# Changing a nanobody against a DsrE family protein

The target is a DsrE family protein: MVAMGASRAGFRGKPMPVGSRHLTSRARVAYLRVVSVPVRKLGLLLSCAVTEPGFRHGVRLAQAALAGGVDVYLYCIDDGVTGVRDPELQSLRGRGLKLYACAYGAHQRGLPVDDTAAYAGLTVVSDLIASTDRFVSFN

The starting nanobody, numbered sequentially along its chain: QVQLQESGGGLVQPGGSLRLSCAASGSISNAEYVGWYRQAPGKQREPVAISPLFGSPNYAEPVKGRFTISRDNAQNKVYLQMNSLKPEDTAVYYCWLAEPGLPTLSWGQGTQVTVSS

A model of the two together, with the target as the first chain:
Amino acid sequence: MVAMGASRAGFRGKPMPVGSRHLTSRARVAYLRVVSVPVRKLGLLLSCAVTEPGFRHGVRLAQAALAGGVDVYLYCIDDGVTGVRDPELQSLRGRGLKLYACAYGAHQRGLPVDDTAAYAGLTVVSDLIASTDRFVSFN
Amino acid sequence: QVQLQESGGGLVQPGGSLRLSCAASGSISNAEYVGWYRQAPGKQREPVAISPLFGSPNYAEPVKGRFTISRDNAQNKVYLQMNSLKPEDTAVYYCWLAEPGLPTLSWGQGTQVTVSS
């Protein structure tokens, strides 16, 4: 169970081995870069209202991920549907963000359903969880 | 993807009733939601009624107590019973549904309801 035996480059998803503590600082930085699994697809679930800090935190994470070349899929659910038209969020669509919203949540809140998002049902959330490399929720 | 077609619209006097029907080209038994939206001239499309696969139907405030949504899974139809109709109910009524796993809603072509003396 030495450093090479648990290297992420050779061992999918395994933690860094104890033996890697012998690496120099420069070699540890290179090791971490090599064994890091790149996040190519990020899923985000926003369930809090546009006025809550969690909503803004989610939008800012999406912005940062897009800037890093990550494919970002963001689903507004529950109170999060109140923020579909948020100008910052809408601007991210022009930068590749795939924006979804809960049709049921929009209906419950008297909100129109239009082309500001891909309105859908809840199984799209389960599909996003299954198909993204990371999935993070903001409540 | 299921295709939808509304029928049953028309001209009716205030206080009258209409029953809208929405025929689906395939099974609706697994649809996560079925519902109705409406669009009056110059307005945005607005919710009317929704029936989730699990739970009770929900209605927009202006139609509560007057409208009833139902579905017939055996015949692949969705209905909207509209009672005590008012002039402000005048709109094109659209049937819609959400199929599992599809990132878009299915919409019908719409049926005109006109409530006028």
């Amino acid at each position: 169970m030495v450093a090479m035996g648990a290297s992420r480059a050779g061992f999918r998803g395994k933690p860094m081995p104890v033996g890697s503590r012998h690496l120099t600082s420069r070699a540890r930085v290179a090791y971490l870069r090599v064994v890091s699994v790149p996040v190519r697809k990020l899923g985000l679930l926003l369930s809090c209202a546009v006025t809550e800090p969690g909503f803004r935190h989610g939008v800012r994470l999406a912005q940062a991920a897009l800037a890093g070349g990550v494919d970002v899929y963001l689903y507004c659910i529950d109170d999060g549907v109140t923020g579909v038209r948020d100008p910052e969020l809408q601007s991210l669509r022009g930068r590749g963000l795939k924006l979804y919203a809960c049709a049921y949540g929009a209906h419950q809140r008297g909100l129109p359903v239009d082309d500001t998002a891909a309105y859908a049902g809840l199984t799209v959330v389960s599909d996003l969880i299954a198909s993204t490399d990371r999935f993070v929720s903001f409540n | 993807q299921v295709q939808l077609q509304e029928s049953g619209g028309g001209l009716v006097q205030p206080g009258g009733s209409l029953r809208l029907s929405c025929a689906a080209s395939g099974s609706i038994s697994n649809a996560e939601y079925v519902g109705w939206y409406r669009q009056a001239p110059g307005k945005q499309r607005e919710p009317v009624a929704i029936s989730p696969l699990f739970g009770s139907p929900n209605y927009a405030e202006p139609v509560k107590g007057r409208f009833t949504i139902s579905r017939d899974n055996a015949q692949n139809k969705v209905y909207l019973q509209m009672n005590s109709l008012k002039p402000e109910d005048t709109a094109v009524y659209y049937c819609w549904l959400a199929e599992p796993g599809l990132p878009t809603l299915s919409w019908g072509q719409g049926t005109q309801v006109t409530v006028s003396s």

All structures and binding effects here are model predictions, not experimental findings.

## Variant 1

The nanobody changes N to S at position 58, L to S at 102 and T to G at 104. In CDR2, N58 makes a backbone hydrogen bond to target H107. In CDR3, L102 grazes target A120 and V124, and T104 grazes Y119 and A120.

Once these changes are in the sequence, predicted affinity is higher, and this variant becomes the parent. S58 hydrogen-bonds to target Q108, the backbone of binder A49 picks up H107, and S102 stays peripheral. G104 pairs backbone to backbone with target Y119, probably because glycine lets the loop approach that strand closely. The individual contributions cannot be separated.

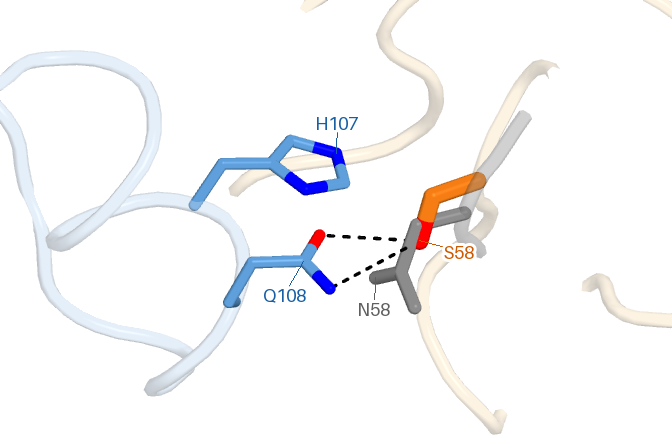
N to S at position 58 beside target H107 and Q108, with the old side chain gray, the new one orange and target residues blue. Each close-up shows one of several predicted models, with close polar atoms joined by dashes; some don't hold up in repeat predictions, and the text doesn't count them.

## Variant 2

The changes are Y to D at position 33, I to V at 50 and L to I at 105. Y33 in CDR1 rests against target Y104 and G121, I50 against Y104 and H107, and L105 against A103 and Y119.

With these in place, predicted binding is far weaker than the parent's, and no reliable pose emerges. A charge beside the target's Y104 ring could be costly, as could reshaping two hydrophobic contacts.

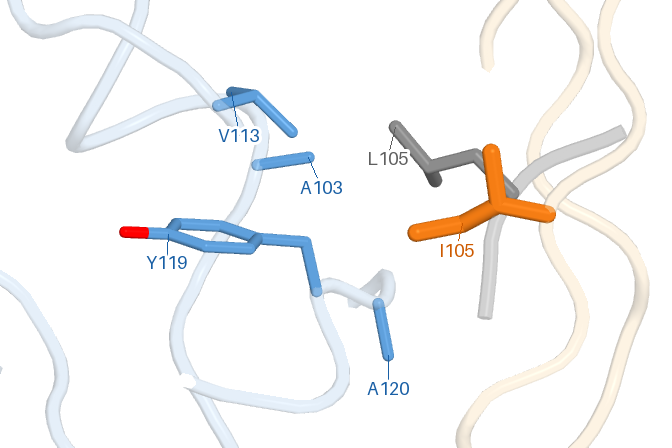
L to I at position 105, overlaid on the parent's pose, with target A103, V113, Y119 and A120.

## Variant 3

Next come S to L at position 58, G to I at 101 and S to D at 102. S58 bonds to target Q108, the G101 backbone bonds to T123, and S102 skims A120 and V124.

As a result, computed affinity falls sharply. The binder cannot be placed with confidence, so the cause is uncertain, though leucine has no hydroxyl to offer target Q108.

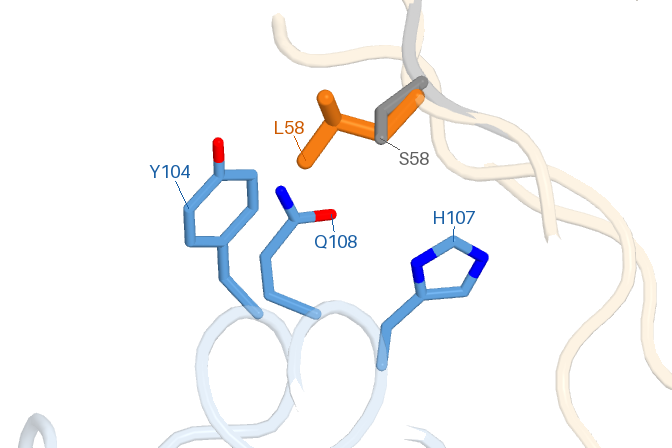
S to L at position 58, overlaid on the parent's pose, with target Y104, H107 and Q108.

## Variant 4

This variant changes F to R at position 54 and G to Y at 101. F54 in CDR2 has no consistent contact, while G101 holds target T123 through its backbone.

Predicted affinity after these changes stands above the parent's, and both carry forward. Y101 keeps the backbone bond and lays its side chain against T123 and D127 on a target helix. That added surface is a plausible reason, since R54 finds no steady partner, but neither change is tested alone.

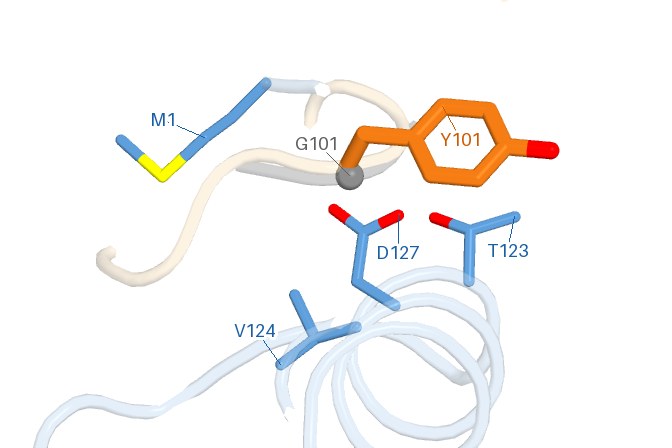
G to Y at position 101, with target T123, V124 and D127.

## Variant 5

CDR3 takes Y to T at position 101, P to L at 103 and G to R at 104. Y101 covers target T123 and D127, P103 sits against target Y100 and V124, and G104 pairs with Y119.

Once these are made, the binder is expected to grip far more loosely than the parent. L103 keeps proline's partners, but T101 only brushes target D127, and R104 only A118 and Y119. Losing both backbone bonds probably outweighs the packing gained by binder E32 and L105.

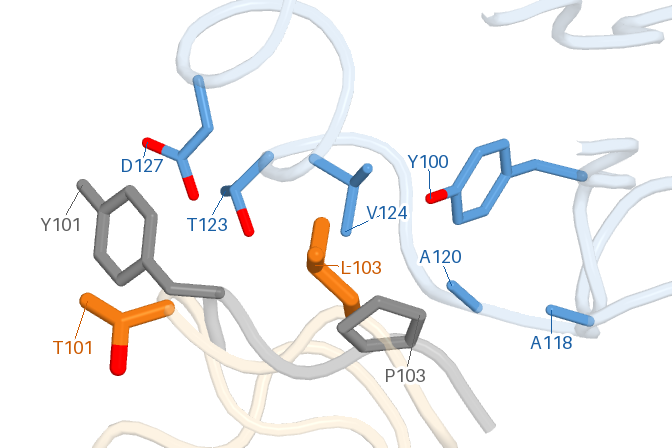
P to L at position 103 and Y to T at 101, with target Y100, T123, V124 and D127.

## Variant 6

Here the changes are S to F at position 58 and P to R at 100. S58 bonds to target Q108, and P100 leans on T123.

With both in the sequence, modelled affinity is much lower. F58 lies against target Q108 without a hydrogen bond, and R100 hardly reaches T123. Either loss could contribute.

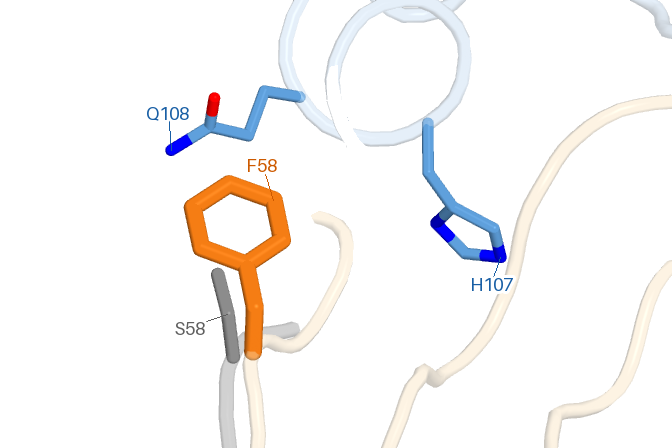
S to F at position 58, with target H107 and Q108.

## Variant 7

The changes are E to P at position 32 and Y to F at 101. E32 in CDR1 contacts target G121 and T123, hydrogen-bonding to the backbones of L122 and T123 and to the T123 side chain. Y101 lies on target T123 and D127.

With this pair in place, predicted binding is far weaker than the parent's, with no dependable pose. The glutamate appears to cap the start of a target helix, which proline cannot do. Removing the tyrosine hydroxyl may also matter.

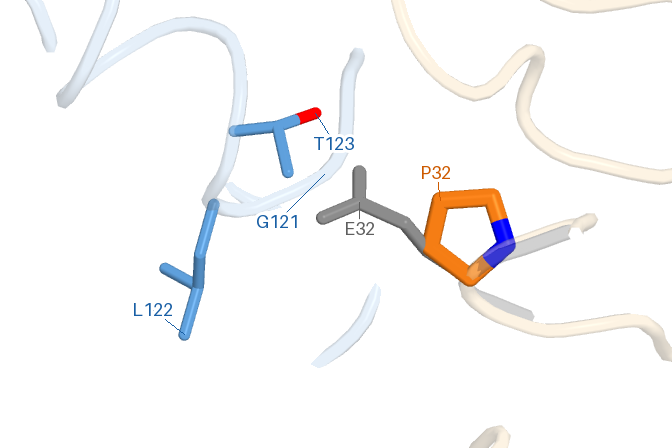
E to P at position 32, overlaid on the parent's pose, with target G121, L122 and T123.

## Variant 8

This variant combines E to N at position 32 with S to L at 102. E32 bonds to target L122 and T123, whereas S102 only skirts A120 and V124.

As a result, predicted affinity drops steeply, and the complex is left unresolved. Asparagine is shorter than glutamate and neutral, so it may be a poor helix cap, although the new leucine could share responsibility.

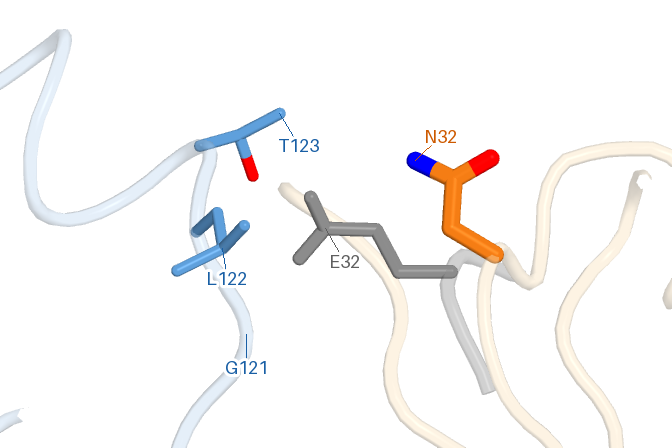
E to N at position 32, overlaid on the parent's pose, with target G121, L122 and T123.

## Variant 9

Next are Y to L at position 33 and Y to T at 59. Y33 contacts target Y104 and G121, and Y59 in CDR2 grazes H107.

Computed affinity after these changes stands above the parent's, making this the new parent. L33 retains target Y104, T59 still grazes H107, and binder E32 gains packing against L122. A smaller hydrophobic neighbor may let the glutamate settle closer, though position 59 could contribute too.

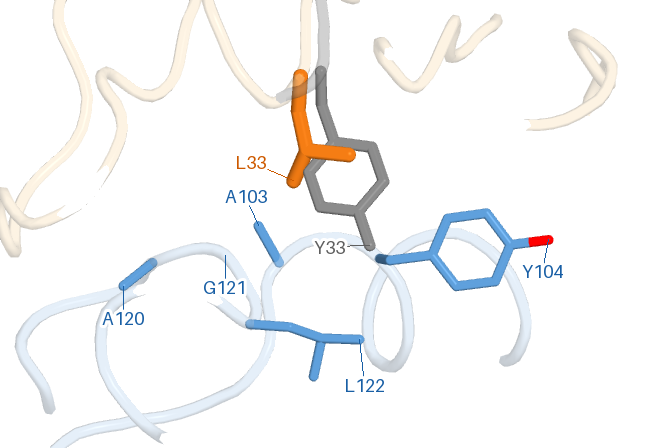
Y to L at position 33, with target Y104, G121 and L122.

## Variant 10

Two starting residues return through Y to G at position 101 and G to T at 104. Y101 covers target T123 and D127, and G104 pairs with Y119.

Once these are made, the binder is predicted to hold more loosely than the parent. G101 keeps only its backbone bond, T104 merely brushes target Y119, and binder P100 loses its packing on T123. Binder A49 gains a bond to target H107, apparently too little to compensate.

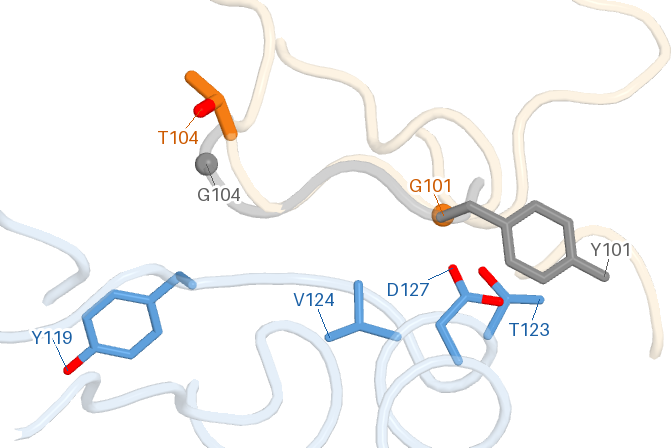
Y to G at position 101 and G to T at 104, with target Y119, T123, V124 and D127.

## Variant 11

The changes are S to H at position 58 and L to V at 105. S58 bonds to target Q108, while L105 nestles against A103 and Y119.

Once they are in the sequence, expected affinity is far lower, and no pose is trustworthy. Valine may be too short for leucine's site, or histidine may not reproduce serine's bond.

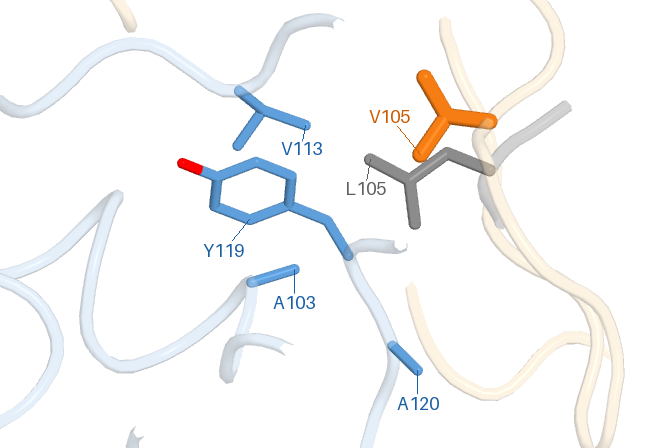
L to V at position 105, with target A103, V113, Y119 and A120.

## Variant 12

This variant changes T to Y at position 59, Y to G at 101 and G to R at 104. T59 skims target H107, Y101 covers T123 and D127, and G104 bonds to Y119.

With all three in place, modelled binding is much weaker than the parent's. Y59 stays marginal, G101 keeps just its backbone bond, R104 loses the strand pairing, and P100 no longer presses on target T123. A poorly seated CDR3 is the likely cause.

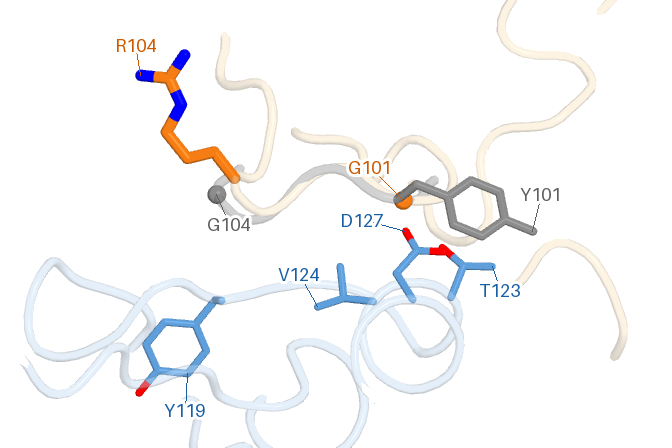
Y to G at position 101 and G to R at 104, with target Y119, T123, V124 and D127.

## Variant 13

Here T to Y at position 59 accompanies Y to A at 101. T59 lightly touches target H107, and Y101 rests on T123 and D127.

As a result, predicted affinity decreases greatly. Alanine cannot cover the helix as a ring does, but without a credible pose that explanation is tentative.

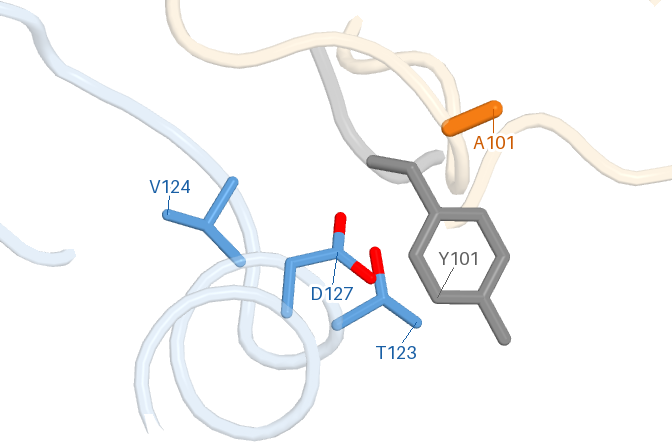
Y to A at position 101, with target T123, V124 and D127.

## Variant 14

The changes are L to T at position 33, P to S at 100 and G to N at 104. The old residues engage target Y104, T123 and Y119, respectively.

Computed affinity afterward stands far below the parent's, and the binder finds no convincing placement. Two nonpolar contacts become polar and the glycine gains a side chain, any of which might disturb the fit.

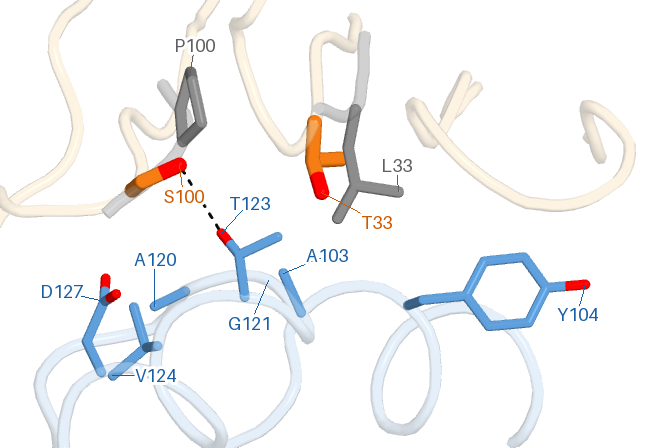
L to T at position 33 and P to S at 100, with target Y104, G121 and T123.

## Variant 15

Next come A to V at position 31 and Y to G at 101. A31 in CDR1 has no stable partner, while Y101 engages target T123 and D127.

Once both are made, the predicted grip is far looser than the parent's. Neither new residue makes steady contact, and binder P100 and L105 lose their packing on target T123 and A103, respectively. This suggests a wider shift of CDR3.

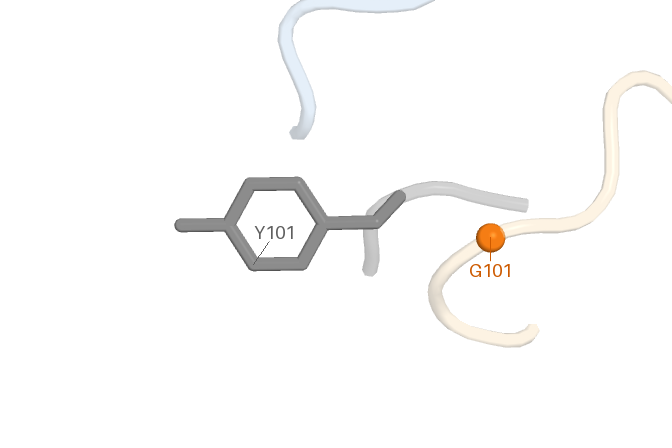
Y to G at position 101, with the parent overlaid on the new pose and no target residue near enough to draw.

## Variant 16

This variant changes S to N at position 58, P to R at 100 and Y to G at 101. S58 bonds to target Q108, P100 touches T123, and Y101 covers T123 and D127.

With these in the sequence, predicted affinity is about unchanged, and the parent stays. N58 bonds to target H107, R100 lies against T123, and G101 keeps its backbone bond. The other changes may offset the missing ring, so neither P100 nor Y101 looks indispensable.

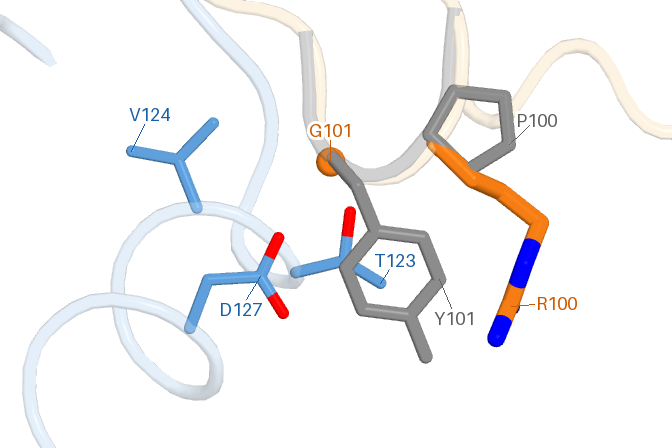
Y to G at position 101 and P to R at 100, with target T123, V124 and D127.

## Variant 17

The changes are T to R at position 59 and Y to T at 101. T59 grazes target H107, and Y101 holds T123 and D127.

With both in place, predicted binding is far weaker than the parent's. R59 remains marginal, while T101 has no lasting contact. Losing the packing and the backbone bond together probably explains much of the drop.

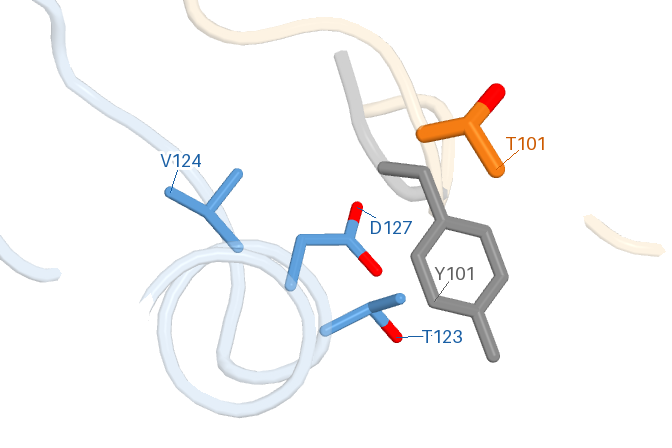
Y to T at position 101, with target T123, V124 and D127.

## What this target wants from a binder

The best design is variant 9, which includes the changes from variants 1 and 4 and is predicted to bind far better than the start, with a confidently modelled interface: QVQLQESGGGLVQPGGSLRLSCAASGSISNAELVGWYRQAPGKQREPVAISPLRGSPSTAEPVKGRFTISRDNAQNKVYLQMNSLKPEDTAVYYCWLAEPYSPGLSWGQGTQVTVSS

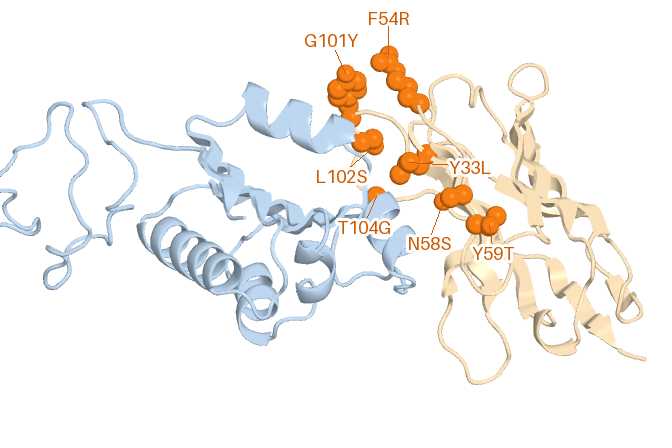
The final complex, with the target pale blue, the binder pale orange and side chains that differ from the start as orange spheres.

The predictions favor glutamate at binder position 32, bonded to target L122 and T123, with leucine at 33 and isoleucine at 50 against target Y104. At 58 they favor a small hydrogen-bonding residue, serine or possibly asparagine. In CDR3 they favor tyrosine at 101 over target T123 and D127, flanked by prolines at 100 and 103, then glycine at 104 for pairing with Y119 and leucine at 105. Binder framework residues Y37, Q44, P47 and W107 cover the target loop from G110 to V113, but are never varied.

The predictions disfavor replacing binder E32, polar residues at 33, bulky ones at 58, side chains at 104 and beta-branched residues at 105. Shrinking 101 usually lowers predicted affinity, except alongside N58 and R100. Because every variant combines changes, each of these preferences remains an inference.